The starting design is an antibody Fv that sits against strands and neighboring loops of its target, a pyrimidine/purine nucleoside phosphorylase from Bacteroidota. All structures here are computational predictions, and all outcomes are calculated at the modelled interface rather than measured.

Target: MSTTNNESPVAHNSYFDGTVQSLALATDKGKATVGVMKPGKYTFGTAAPEEMIVVAGELNVKLPGEDWAVYYAHQPFSIAANQSFDVSCDNDVAYICYYG

Starting design: VH: EVQLVQSGAEVKKPGSSVKVSCKASGGIFKDSIFSWVRQAPGQGLEWMGAIILIYDLANYAQKFQGRVTITADESTSTAYMELSSLRSEDTAVYYCARKFLSNPESEYWGQGTLVTVSS VL: NFMLTQPHSVSESPGKTVTISCTRSSGSIEVDGVQWYQQRPGSAPTTVIYEDSKRPSGVPDRFSGSIDSSSNSASLTISGLKTEDEADYYCQSYDDSNKEWIFGGGTKLTVL

In silico complex, binder last:
């Protein structure tokens, strides 16, 4: 067990060589991350049930067993634990993701 | 490229604790799910728990709840599993396994750590 | 929680096809999903199927996974059997209520 202190009070995550980044927060709905996604295609896995809400921009999403669909700002989608889903966007997207 | 190297074999007395380390190289550490799986001699695989670093969340099998603690240290790229109140039935090979949320198809396993619990 | 039941052993000749079953006692294996692992003697396990039927890179396409919702079961099918396929095989499914993974008891595959 390391006793090394985290120097940042807000945990930062970076994926895909920095083209997707998120910041962690606690909410009354549980743990969440707020993130930004640069234009591209991405595949994400889940390790818990997730609810993702687009905050800004438009996100193309392919959920397990479904066709691609576009989600606009303030539109949510959910994914069960231990699945993978694909996304793509032509412009910047901001989102919030709730876990649990 | 992606590698997991576990700490060496241990011999423990009943009632003590063991902490097995799993040093990871390659990939983005915080993107990891580290799972711990054990296998008693001649027996099958048994899932013990996992830590999901992005979520800052650890889940444990009910069988081990209260005895197992799984942690990770980003500064040393190392995951740990600590099992307390050891019994002879805890004699097993303990494996760490690593998946990535951003690459769900890939899973990597450590070489295993034999823990022997005897008086 | 639930149990995953696998046959204790199966055997088949090189070049033939074998199917290993994995039956879940409660809940839905289709909803919670299944993974399959191969373990050769003296080695750590490796994943041969994830998310029911997907193959990791490097796993031959003669390995396939499927779900039968009506029997609440999964199957691992290995065609074109090779002697190197002789190993123990484990299925695994997720218990969403307890947030834990459950392994099946394992199946010893012998290639005669």
């Amino acid at each position: 067990m390391s006793t090394t202190n985290n120097e940042s009070p807000v945990a930062h995550n970076s994926y895909f060589d920095g083209t997707v980044q998120s910041l962690a927060l606690a909410t009354d709905k549980g743990k969440a991350t707020v993130g930004v996604m640069k234009p591209g295609k991405y595949t994400f896995g889940t390790a818990a049930p997730e609810e993702m809400i687009v905050v800004a921009g438009e996100l193309n999403v392919k959920l397990p067993g479904e066709d691609w669909a576009v989600y606009y700002a303030h539109q949510p989608f959910s994914i069960a634990a231990n699945q993978s889903f694909d996304v793509s966007c032509d412009n910047d997207v901001a989102y919030i993701c709730y876990y649990g | 490229e992606v590698q997991l190297v576990q700490s060496g074999a241990e011999v423990k007395k009943p009632g003590s604790s063991v902490k097995v380390s799993c040093k990871a190289s390659g990939g983005i550490f915080k993107d990891s799910i580290f799972s711990w799986v054990r296998q008693a001699p001649g027996q099958g695989l048994e899932w013990m728990g996992a830590i999901i670093l992005i979520y800052d969340l650890a889940n444990y099998a009910q069988k081990f709840q209260g005895r197992v603690t799984i942690t990770a240290d980003e500064s040393t790229s190392t995951a740990y599993m600590e099992l307390s109140s050891l019994r002879s039935e805890d004699t097993a090979v303990y494996y760490c396994a690593r998946k990535f949320l951003s690459n769900p198809e890939s899973e990597y396993w450590g070489q295993g750590t034999l823990v022997t619990v005897s008086s | 929680n639930f149990m995953l039941t696998q046959p204790h052993s199966v055997s088949e000749s090189p070049g033939k096809t074998v199917t290993i079953s994995c039956t879940r006692s409660s809940g839905s294996i289709e909803v919670d999903g299944v993974q399959w692992y191969q373990q050769r003697p003296g080695s750590a396990p490796t994943t041969v199927i994830y998310e029911d039927s997907k193959r990791p890179s490097g796993v031959p396409d003669r390995f396939s996974g499927s779900i039968d919702s009506s029997s609440n079961s999964a199957s691992l099918t290995i065609s074109g059997l090779k002697t190197e396929d002789e190993a123990d095989y484990y299925c695994q499914s997720y218990d969403d209520s307890n947030k834990e993974w459950i392994f099946g008891g394992g199946t010893k595959l012998t290639v005669l």

Numbering runs sequentially along each chain, and binder residues are marked VH or VL. In CDR-H1, VH K30 hydrogen-bonds to target H12 and N13. CDR-H2 spans target Y15, K31, A47 and Y99, while CDR-H3 pairs its backbone with target G45. VL lies against the target strand from N82 to S84.

What happens when VH I28->Y in CDR-H1 is combined with VL Y94->M in CDR-L3?

Result: The pair is predicted to destabilize the complex, so the start remains the working design. VH I28 grazes target S14, whereas tyrosine finds no steady partner. VL Y94 brushes target A81 and N82, and methionine reaches only N82. The cost cannot be assigned to either mutation alone.

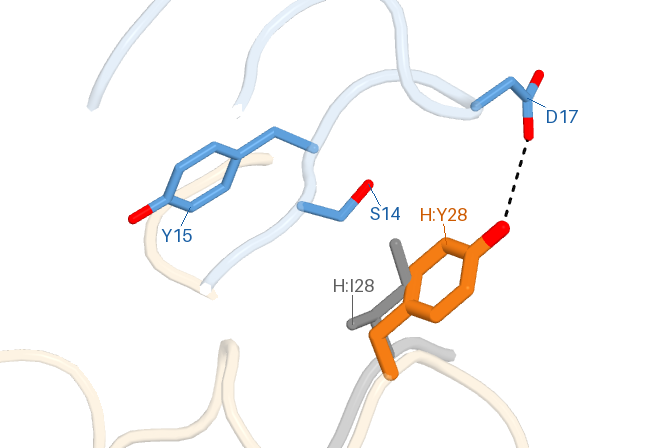
VH I28->Y near target S14, Y15 and D17, with the old side chain in gray, the new in orange and target residues in blue. In every panel, a dashed line is a polar contact in that particular model; the text counts only contacts that most of the models share.

What does VH S102->G do in CDR-H3?

Result: It is strongly disfavored by the calculation and is dropped. Serine rests against target F16, but with glycine the binder cannot be placed reliably. Added loop flexibility may be responsible, though there are no dependable new contacts to examine.

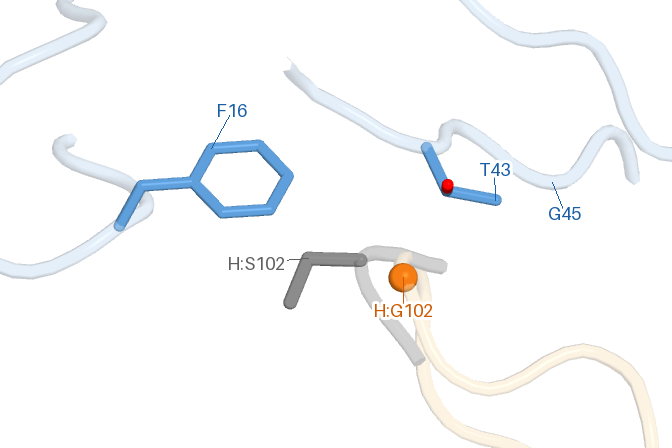
VH S102->G with target F16, T43 and G45.

How does the neighboring mutation VH L101->T fare?

Result: It is predicted to destabilize the complex greatly, and leucine stays. VH L101 lies against target T46 and makes a backbone-to-backbone hydrogen bond with target G45. The threonine variant yields no trustworthy binding arrangement. Threonine branches right beside the main chain, which might disturb that pairing.

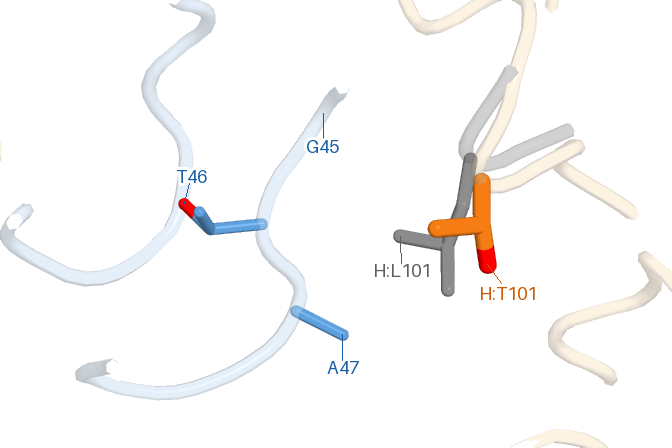
VH L101->T with target G45, T46 and A47.

What follows from VH Y55->V in CDR-H2?

Result: This mutation is predicted to stabilize the complex and enters the working design. Tyrosine contacts target A47, A48 and Y99, with hydrogen bonds to target E50 and the A47 backbone. Valine keeps the position's backbone hydrogen bond to target K31 and nestles against target K31, A32 and Y99.

The binder also shifts. VH I54 gains a backbone hydrogen bond to target N13 and contact with target Y99, and VH L57 meets target K31, while VH D56 loses its salt bridge to that lysine. The smaller side chain plausibly lets the whole loop settle more comfortably.

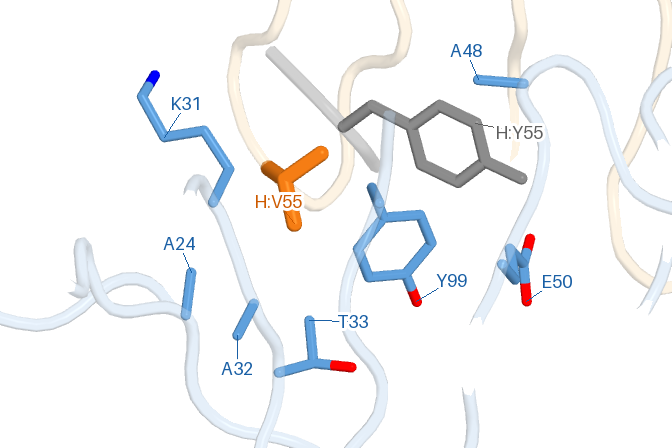
VH Y55->V with target K31, A32, A48, E50 and Y99.

How does the complex respond to VH P104->Y in CDR-H3?

Result: Predicted stability is about the same, and proline stays. Proline lies against target T43, G45 and S84. Tyrosine covers target G45, T46 and N82, hydrogen-bonding to N82 and the T46 backbone. Meanwhile VH V55 loses its hold on target K31, and VH K99 its hydrogen bond to target N82, so gains and losses may cancel.

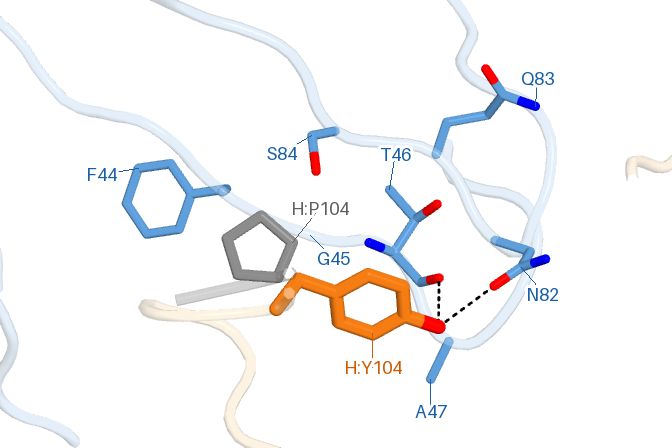
VH P104->Y with target G45, T46, N82 and S84.

What if VH L57->D places an acid in CDR-H2?

Result: The calculation disfavors it, and leucine is retained. Leucine touches target K31 and Y99, while aspartate keeps only K31 and forms no salt bridge with it. Nonpolar contact appears to matter more here than an opposite charge near the lysine.

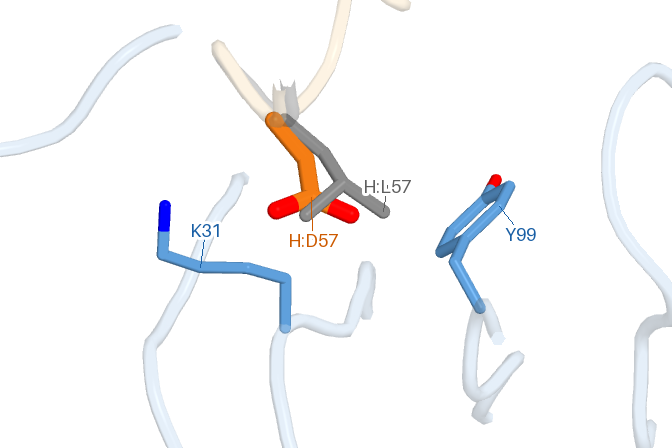
VH L57->D with target K31 and Y99.

What comes of pairing VH I54->V in CDR-H2 with VH S102->G?

Result: The variant is predicted to destabilize the complex and is set aside. Valine preserves isoleucine's contacts with target N13, Y15 and Y99. Glycine only skims target F16 and T43, giving up serine's firmer contact with F16, and VL K54 loses its hydrogen bond to target S84. Glycine is the likelier cause given its earlier showing, but valine is not tested alone.

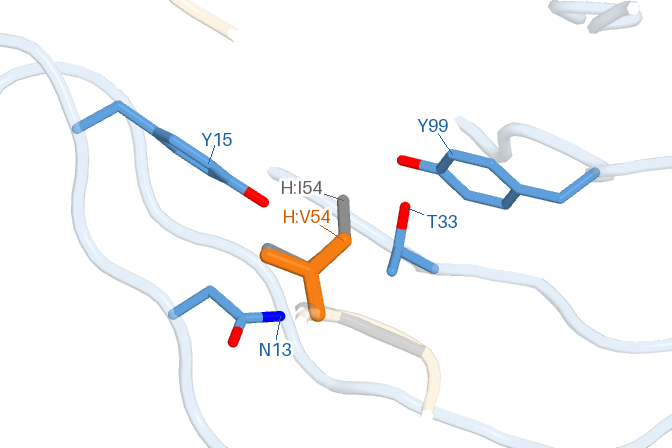
VH I54->V with target N13, Y15, T33 and Y99.

What is the effect of trimming one carbon from CDR-H2 with VH I52->V?

Result: It is disfavored by the calculation, so isoleucine remains. Isoleucine presses against target A47, which valine hardly reaches, and VL K99 loses a hydrogen bond to the backbone of target G100. The extra carbon seems necessary to meet so small a partner as alanine.

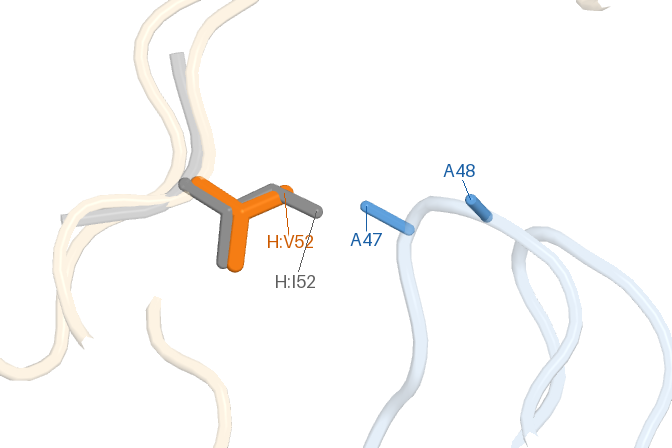
VH I52->V with target A47 and A48.

What about VL W101->N in CDR-L3?

Result: It is predicted to stabilize the complex greatly and joins the working design. Tryptophan leans on target A81 and N82, whereas asparagine hydrogen-bonds to N82. The gain comes even though VH K99 loses its own bond to N82 and VH V55 loses its contacts with target K31. An amide can both donate and accept hydrogen bonds, so it probably suits the target's asparagine better than a bulky ring does.

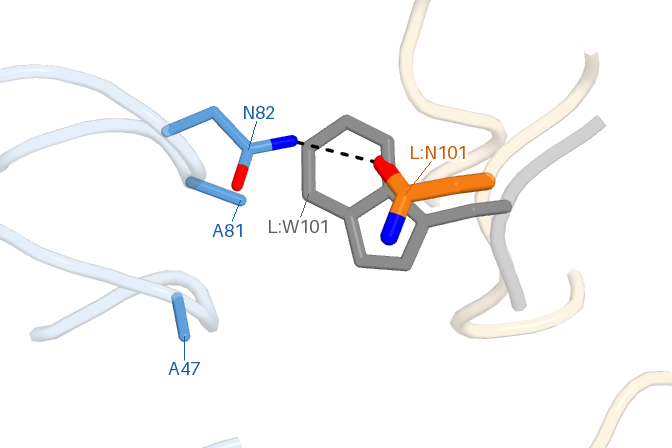
VL W101->N with target A47, A81 and N82.

How does VL E51->L in CDR-L2 compare?

Result: The mutation is predicted to destabilize the complex and is not kept. Both side chains lie against target Q83 and S84, but only glutamate hydrogen-bonds to the serine's backbone and hydroxyl. VL K54 also loses its bond to S84. A regained contact between VH V55 and target A32 apparently cannot make up for this polar network.

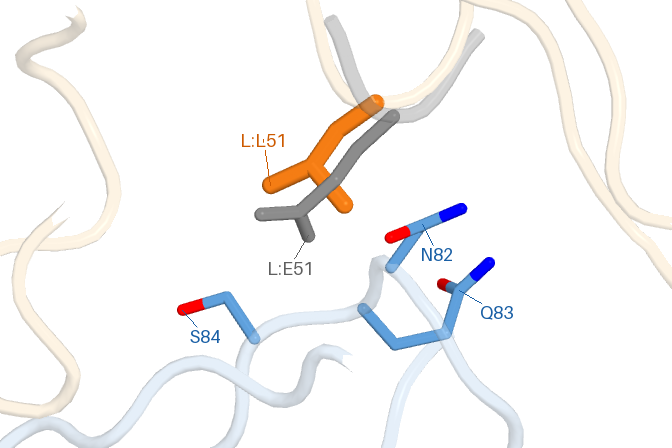
VL E51->L with target N82, Q83 and S84.

What does an aromatic ring do in CDR-H3, with VH L101->F?

Result: The calculation shows no clear preference, so leucine stays. Phenylalanine keeps the backbone bond to target G45 and adds contact with target Y15 and F44. Elsewhere, VH V55 meets target A32, VH P104 meets target F44, and VH K99 bonds to target N82. The contacts do not explain why these additions bring no gain.

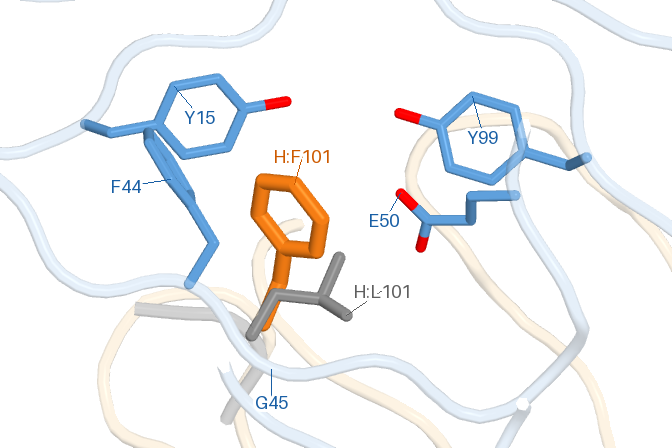
VH L101->F with target Y15, F44 and G45.

What happens in CDR-L1 with VL G33->Y?

Result: This variant is disfavored by the calculation, and glycine is kept. Tyrosine turns a glancing contact with target Q83 into a close one, but the hydrogen bond from VL K54 to target S84 disappears. The ring may crowd the polar contacts next door.

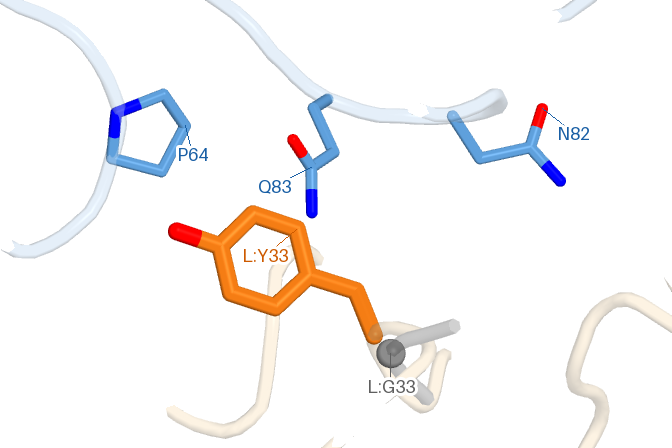
VL G33->Y with target P64, N82 and Q83.

Where does VH P104->S leave the design?

Result: Predicted stability is essentially unchanged, as is the working design. Serine only brushes target G45 and S84, where proline sits firmly against both and against target T43. That packing appears to contribute little on balance.

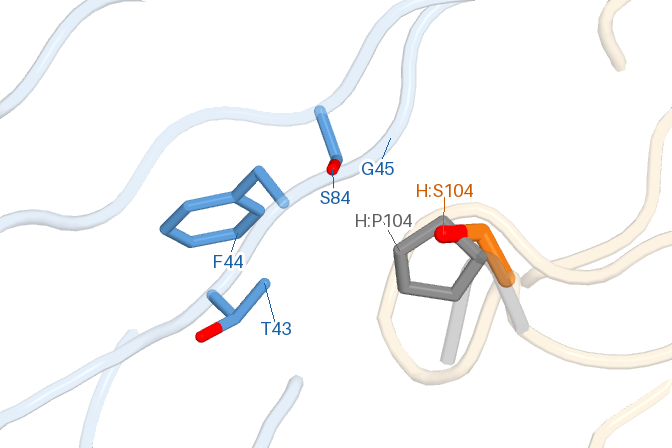
VH P104->S with target T43, F44, G45 and S84.

What do VH K30->R and VH I54->A do together?

Result: The pair is favored by the calculation, and both pass into the working design. Arginine keeps lysine's hydrogen bonds to target N13 and the H12 backbone. Alanine retains the backbone bond to N13 but gives up isoleucine's packing against target N13, Y15 and Y99. Nearby, VH D31 now meets target Y15, VH I52 meets target Y99, and VH V55 meets target A32. Alanine may let these neighbors approach, but neither mutation can be credited separately.

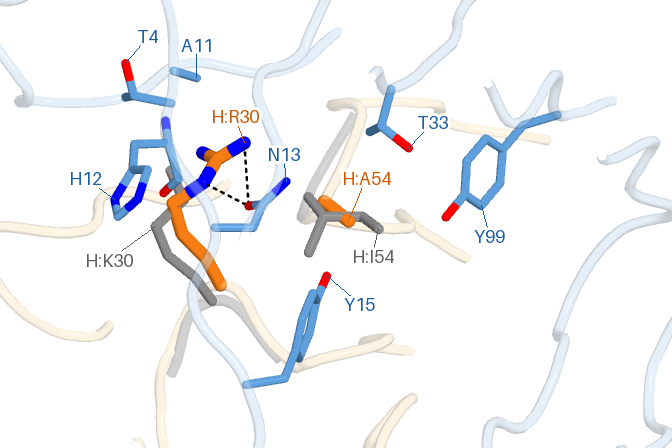
VH I54->A and VH K30->R with target H12, N13, Y15 and Y99.

How does VL Y94->L play out in CDR-L3?

Result: It is about neutral in the calculation, and tyrosine remains. In the working design, tyrosine rests on target P49 and A81, while leucine holds only A81. VH I52 also trades target Y99 for target A48. The ring's reach to P49 seems dispensable.

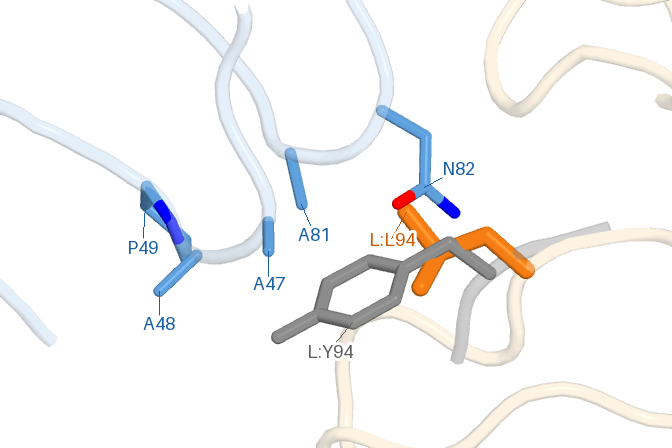
VL Y94->L with target A48, P49 and A81.

What if CDR-H3 carries VH S102->F?

Result: The change is predicted to destabilize the complex, so serine is retained. Serine already contacts target Y15 and F16, and phenylalanine adds target F44, so the contacts alone do not account for the loss. Since glycine also fares poorly, the site may prefer a side chain that is small and polar.

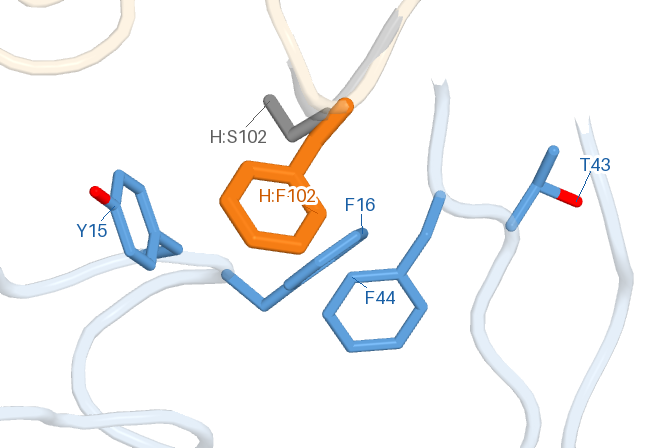
VH S102->F with target Y15, F16, T43 and F44.

What results from combining VH R30->G with VH P104->T?

Result: The calculation disfavors the pair, and neither is adopted. Glycine loses arginine's hydrogen bonds to target H12 and N13, merely grazing target N13 and Y15. Threonine keeps target S84 but releases target T43, F44 and G45, while VH K99 gains a bond to target N82. Because VH position 104 tolerates other residues, the lost arginine is the likelier cause, though this variant does not isolate it.

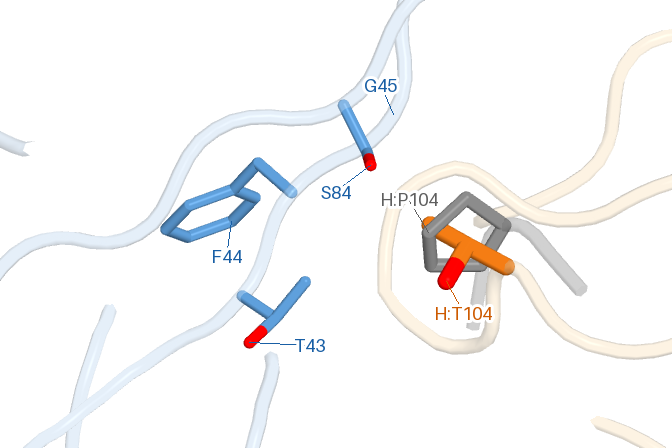
VH P104->T with target T43, F44, G45 and S84.

The best design overall carries VH K30->R, VH I54->A, VH Y55->V and VL W101->N. It is strongly favored over the start by the calculation, and its interface is predicted with confidence.

Final design: VH: EVQLVQSGAEVKKPGSSVKVSCKASGGIFRDSIFSWVRQAPGQGLEWMGAIILAVDLANYAQKFQGRVTITADESTSTAYMELSSLRSEDTAVYYCARKFLSNPESEYWGQGTLVTVSS VL: NFMLTQPHSVSESPGKTVTISCTRSSGSIEVDGVQWYQQRPGSAPTTVIYEDSKRPSGVPDRFSGSIDSSSNSASLTISGLKTEDEADYYCQSYDDSNKENIFGGGTKLTVL

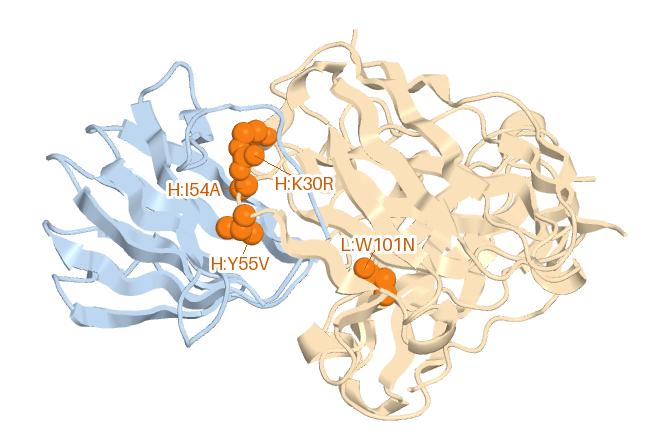
The whole final complex, with the target in pale blue, the binder in pale orange and the side chains that differ from the start as orange spheres.

What, then, does this target want from a binder? Along target N82 to S84, the predictions favor polar partners: asparagine at VL 101, glutamate at VL 51 and lysine at VL 54. Around target K31, A32, A47 and Y99, they favor aliphatic side chains of the appropriate length, with compact valine at VH 55, isoleucine at VH 52 and leucine at VH 57. Near target H12 and N13, they favor a long hydrogen-bond donor, arginine, at VH 30 together with alanine at VH 54. In CDR-H3, leucine or phenylalanine at VH 101 supports the backbone pairing with target G45, and serine suits VH 102. VH 104 and VL 94 are more permissive.

The predictions argue against glycine or phenylalanine at VH 102, threonine at VH 101, a shorter side chain at VH 52, an acid at VH 57, a nonpolar residue at VL 51, and large rings at VH 55, VL 33 or VL 101. On this surface they favor matching size and polarity over simply adding contact.